Interviewer: What surface of the target does the binder cover?

Designer: It covers a patch of helix, loop and strand on an archaeal DUF5680 domain-containing protein, where phenylalanines and a valine lie among charged side chains. The structures and binding outcomes here are all computed predictions, not measurements.

Interviewer: The target sequence is: MTFKLGFDLGELTNFILRARKHGYVGGAEKLIKPQRPGFKEFQPYVKGDFEYVDSYAGYYYAPGQEVIRYKEAPVWNMSYNGGMLLRFHGDLEFSKKTYEFLKKALAEVKPERPFRGPERFTDGNFKYHDESEGDITNFKGTERIFFRGVEVYRQDYIGGLIIPKGYQGRYAHNK

The starting binder, a nanobody, is: QVQLQESGGGLVQAGGSLRLSCAASGNLSSIYTVGWYRQAPGKEREFVAAINKNGITEYADSVKGRFTISRDNAKNTVYLQMNSLKPEDTAVYYCASFASDYWGQGTQVTVSS

Numbering runs sequentially along each chain, not by an antibody scheme. Each step is compared with the reference, the best design so far. What does Y32F in the binder's CDR1 do?

Designer: It is predicted to strengthen binding greatly and becomes the reference. Both rings rest against target G90 and D91, but only tyrosine hydrogen-bonds to the backbone of target H89. Losing that bond doesn't explain a gain; perhaps the hydroxyl costs more to remove from water than the bond repays.

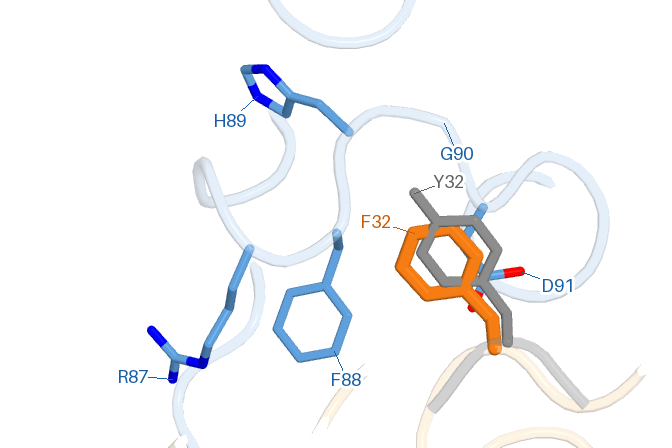
Y32F beside target R87, F88, H89, G90 and D91, with the old side chain gray, the new one orange and target residues blue. Throughout, dashed lines are the polar contacts of just the one model drawn; the text follows the consensus of the predictions, so the two can differ.

Interviewer: What about F32K at the same position?

Designer: The modelled interaction gets much weaker, so F32 stays. The ring lying against target G90 and D91 is gone, and the binder has no reliable placement. A flexible, charged chain may be a poor substitute, even near an aspartate.

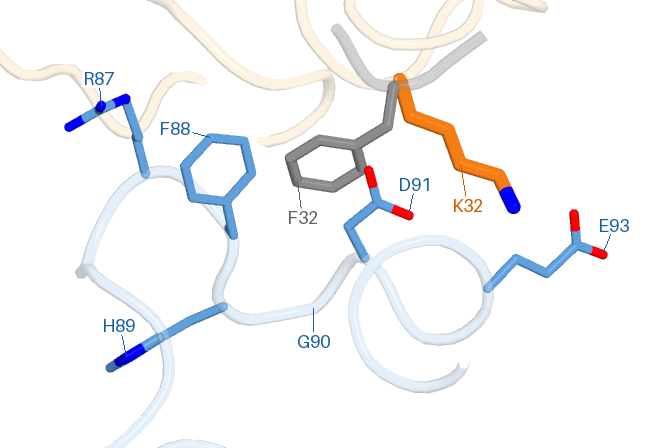
F32K with target R87 through D91 and E93.

Interviewer: And S29L, also in CDR1?

Designer: It comes out far behind in the prediction and is dropped. Binder S29 has no consistent contact with the target, and the mutant complex is too uncertain to read, so contacts offer no explanation.

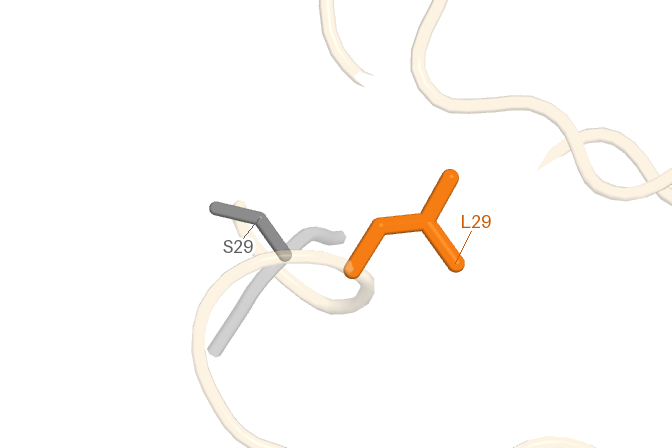
S29L, with no target residue near enough to draw.

Interviewer: How does F98Y in CDR3 fare?

Designer: Predicted binding is about unchanged, and F98 stays. In the reference it nestles against target F88, F94, F147 and V150. Tyrosine keeps the aromatic partners but loses V150, while binder A99 gains contact with target E93. The cluster seems to accept either ring.

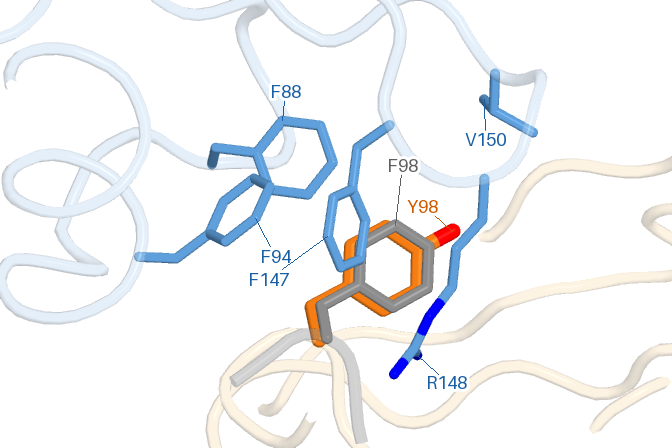
F98Y among target F88, F94, F147, R148 and V150.

Interviewer: What happens with F32T, E58A in CDR2 and Y102E in CDR3 together?

Designer: The predicted effect is strongly negative, and none is kept. The binder gives up its ring against target G90 and D91 and its salt bridge to target R87, while its Y102 has no regular contact to lose. No dependable binding arrangement emerges, and the blame can't be assigned to one mutation.

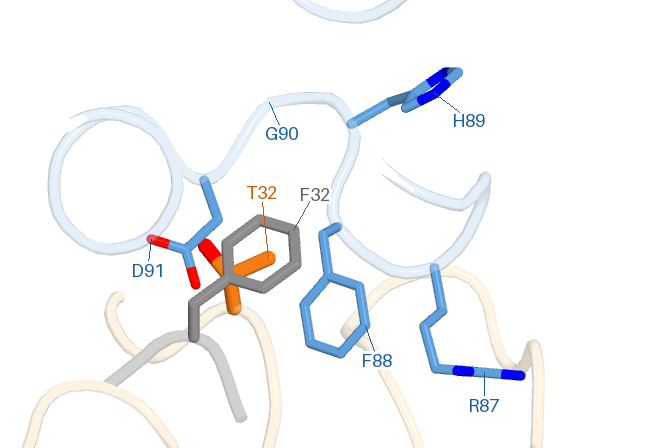
F32T with target R87 through D91.

Interviewer: And F32R alone?

Designer: It is computed to be highly unfavorable, so the reference holds. Where phenylalanine fits against target G90 and D91, arginine leaves the binder's position unresolved. As with lysine, positive charge apparently can't replace the ring.

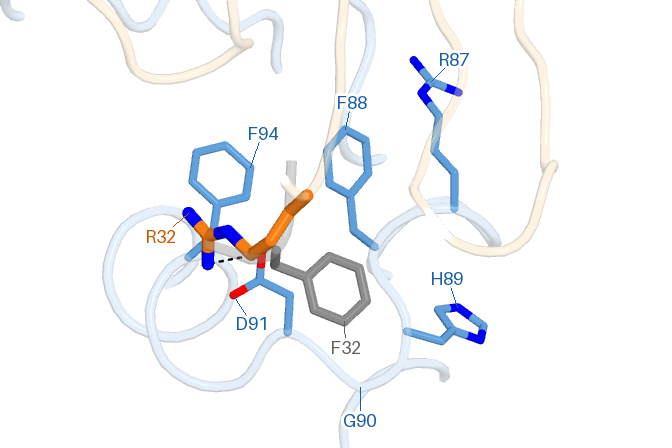
F32R with target R87 through D91 and F94.

Interviewer: What does F98M do?

Designer: It is predicted to weaken binding and is set aside. Methionine touches only target F88, giving up F94, F147 and V150. Since tyrosine is tolerated here, the cluster probably favors a broad, flat ring over a flexible nonpolar chain.

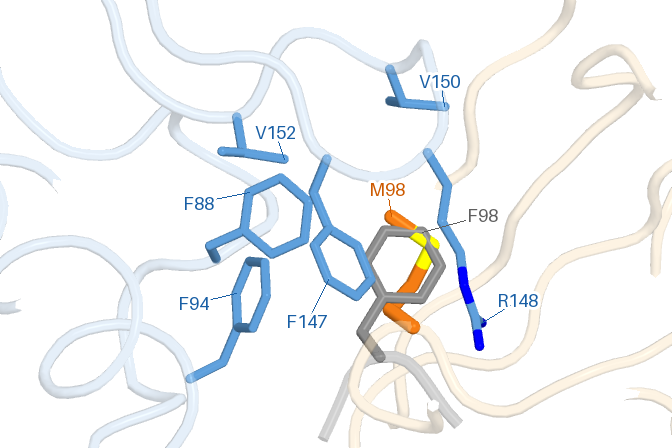
F98M among target F88, F94, F147, R148, V150 and V152.

Interviewer: What comes of combining K53R and E58F in CDR2 with A99S in CDR3?

Designer: The modelled interaction gets much stronger, and all three enter the reference. Binder position 58 loses its salt bridge to target R87 but still lies against it, and now reaches target F88 and V150. Binder position 53 has no lasting contact either way, and 99 keeps its backbone hydrogen bond to target K97. Wider nonpolar packing by F58 is a plausible cause, though this step doesn't isolate it.

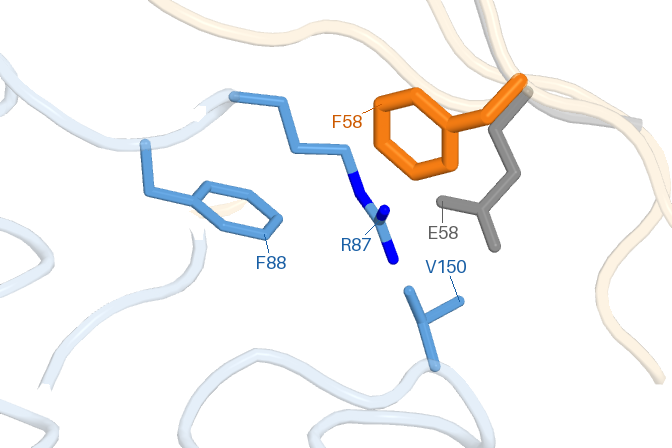
E58F with target R87, F88 and V150.

Interviewer: How about S97G in the binder's CDR3?

Designer: The predicted effect is roughly neutral, and serine stays. Its backbone hydrogen bond to target R148 gives way to a glancing contact. That bond may be dispensable, perhaps because other binder residues also hold this arginine.

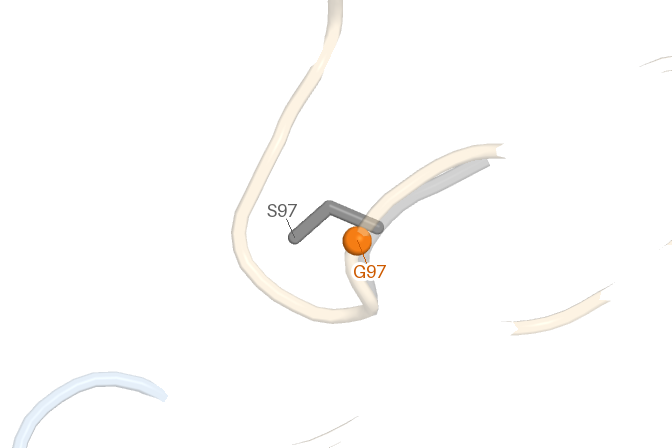
S97G, with no target residue within drawing range.

Interviewer: What does S29L do on the current reference?

Designer: It comes out behind in the prediction and isn't kept. Neither side chain reliably meets the target, but contacts shift elsewhere. Binder F32 leaves target G90 and D91. Binder T33 gains a hydrogen bond to target D91, binder R53 one to the backbone of target G90, and binder D101 a salt bridge to target K97. Leucine may reshape CDR1, with the new polar contacts failing to make up for the lost ring packing.

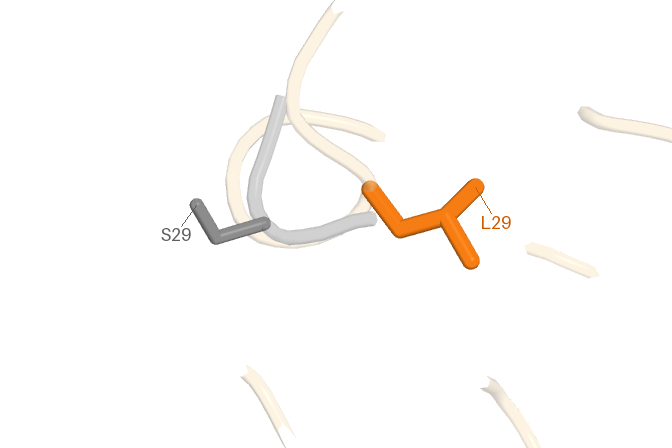
S29L, with no target residue close enough to show.

Interviewer: And N54G in CDR2?

Designer: It comes out about level in the prediction, so the reference is unchanged. Neither asparagine nor glycine makes a persistent target contact, which fits a position contributing little to the interface.

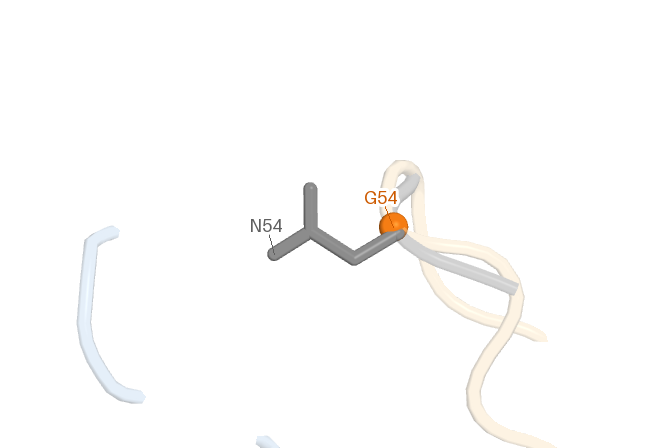
N54G, with no target residue near enough to appear.

Interviewer: How does F32K fare in this background?

Designer: It is computed to be unfavorable, and F32 remains. Lysine still lies against target D91 but loses G90, and forms no salt bridge with the aspartate. Glycine leaves the loop's backbone exposed, and a flat ring probably covers it better than a narrow chain.

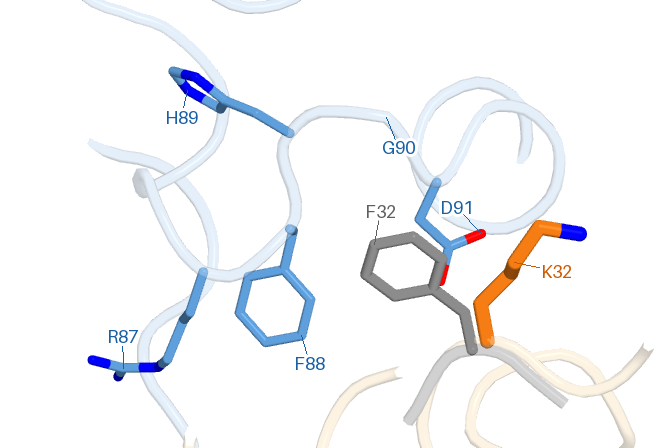
F32K beside target R87 through D91.

Interviewer: What about N52Y in CDR2?

Designer: That mutation is predicted to weaken binding sharply and is discarded. Binder N52 hydrogen-bonds to the backbone of target R87; with tyrosine, the complex has no trustworthy arrangement. The bulky ring may both break that bond and crowd the site.

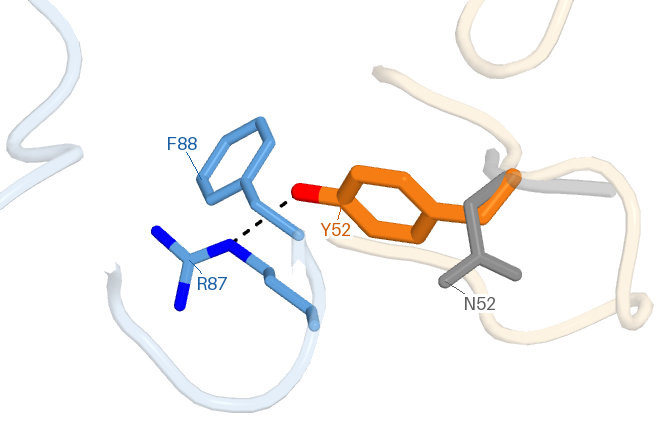
N52Y with target R87 and F88.

Interviewer: What happens when T33V in CDR1 joins the reversions F58E and S99A?

Designer: The modelled interaction gets far weaker, and none carries forward. Binder E58 touches target R87 without recovering the salt bridge, and loses F88 and V150. Binder A99 only grazes target K97, its backbone hydrogen bond gone. There are new contacts: V33 settles against target F88, where T33 only brushes F88 and D91, and binder I56 meets target L86. Losing the F58 ring could account for the drop, but the three effects can't be separated.

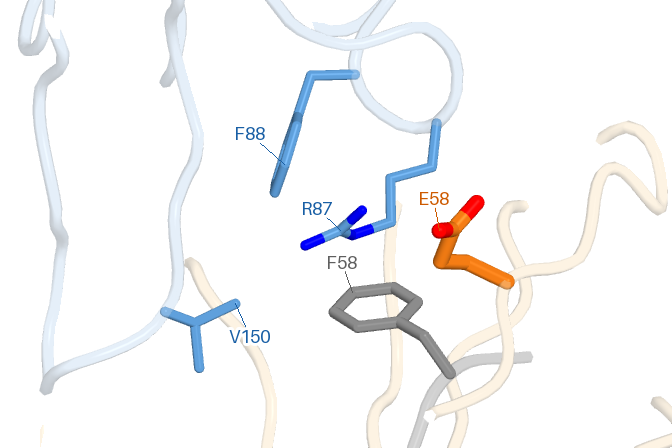
F58E with target R87, F88 and V150.

Interviewer: And T33M with I56E and F58T in CDR2?

Designer: The predicted effect is negative, so the reference stands. M33 rests against target R87 and F88, a closer contact than T33 makes. E56 skims target L86 and R87, much as I56 skims R87. T58 lies against target R87 and hydrogen-bonds to it, but no longer reaches F88 or V150. That again suggests the ring at 58 matters, though it doesn't change alone.

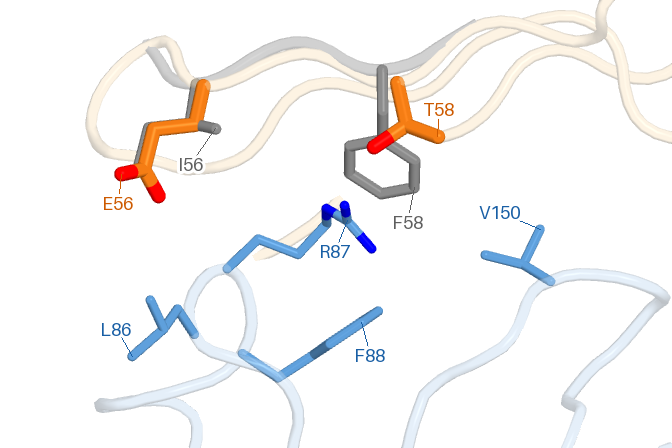
F58T and I56E with target L86, R87, F88 and V150.

Interviewer: What does S100T in CDR3 do?

Designer: The modelled interaction is essentially unchanged, and S100 stays. Both residues make a backbone hydrogen bond to target R148, which probably explains why an extra side-chain methyl matters little.

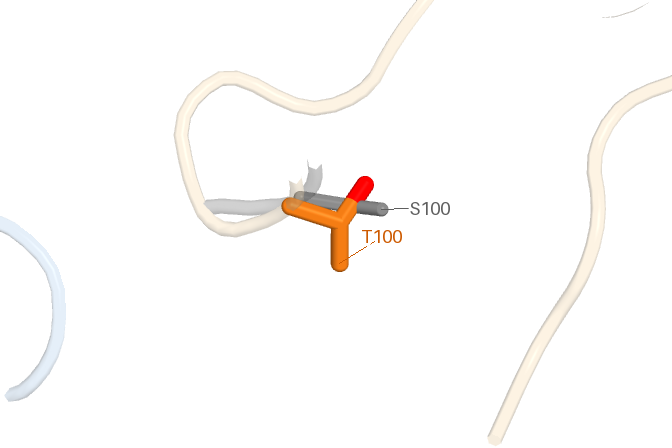
S100T, with no target residue close enough to draw.

Interviewer: Which design is best overall?

Designer: The one carrying Y32F, K53R, E58F and A99S. It comes out far ahead of the start in the prediction, with moderate confidence in its modelled interface. Its sequence is: QVQLQESGGGLVQAGGSLRLSCAASGNLSSIFTVGWYRQAPGKEREFVAAINRNGITFYADSVKGRFTISRDNAKNTVYLQMNSLKPEDTAVYYCASFSSDYWGQGTQVTVSS

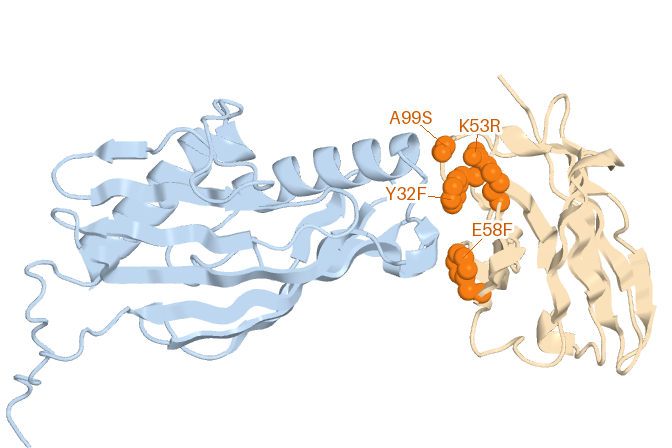
The whole final complex, with the target pale blue, the binder pale orange and side chains that differ from the start as orange spheres.

Interviewer: So what does this target want from a binder?

Designer: The predictions favor aromatic rings at three binder positions. Phenylalanine at 32 covers target G90 and D91, and is preferred to tyrosine. Either ring at 98 suits target F88, F94 and F147. Phenylalanine at 58 spans target R87, F88 and V150, though its support comes only from combined mutations.

Around those rings, binder N52 bonds to the backbone of target R87, binder S99 holds target K97 by a backbone hydrogen bond, and framework F47 covers target V150. Target R148 is held by the binder's framework Y37 and W103, a salt bridge from D101, and backbone hydrogen bonds from S97 and S100. Glycine is tolerated at binder 54 or 97, as is threonine at 100.

The predictions argue against a positive charge at binder 32, methionine at 98, tyrosine at 52, and leucine at 29, a position that seems to matter even without a contact of its own.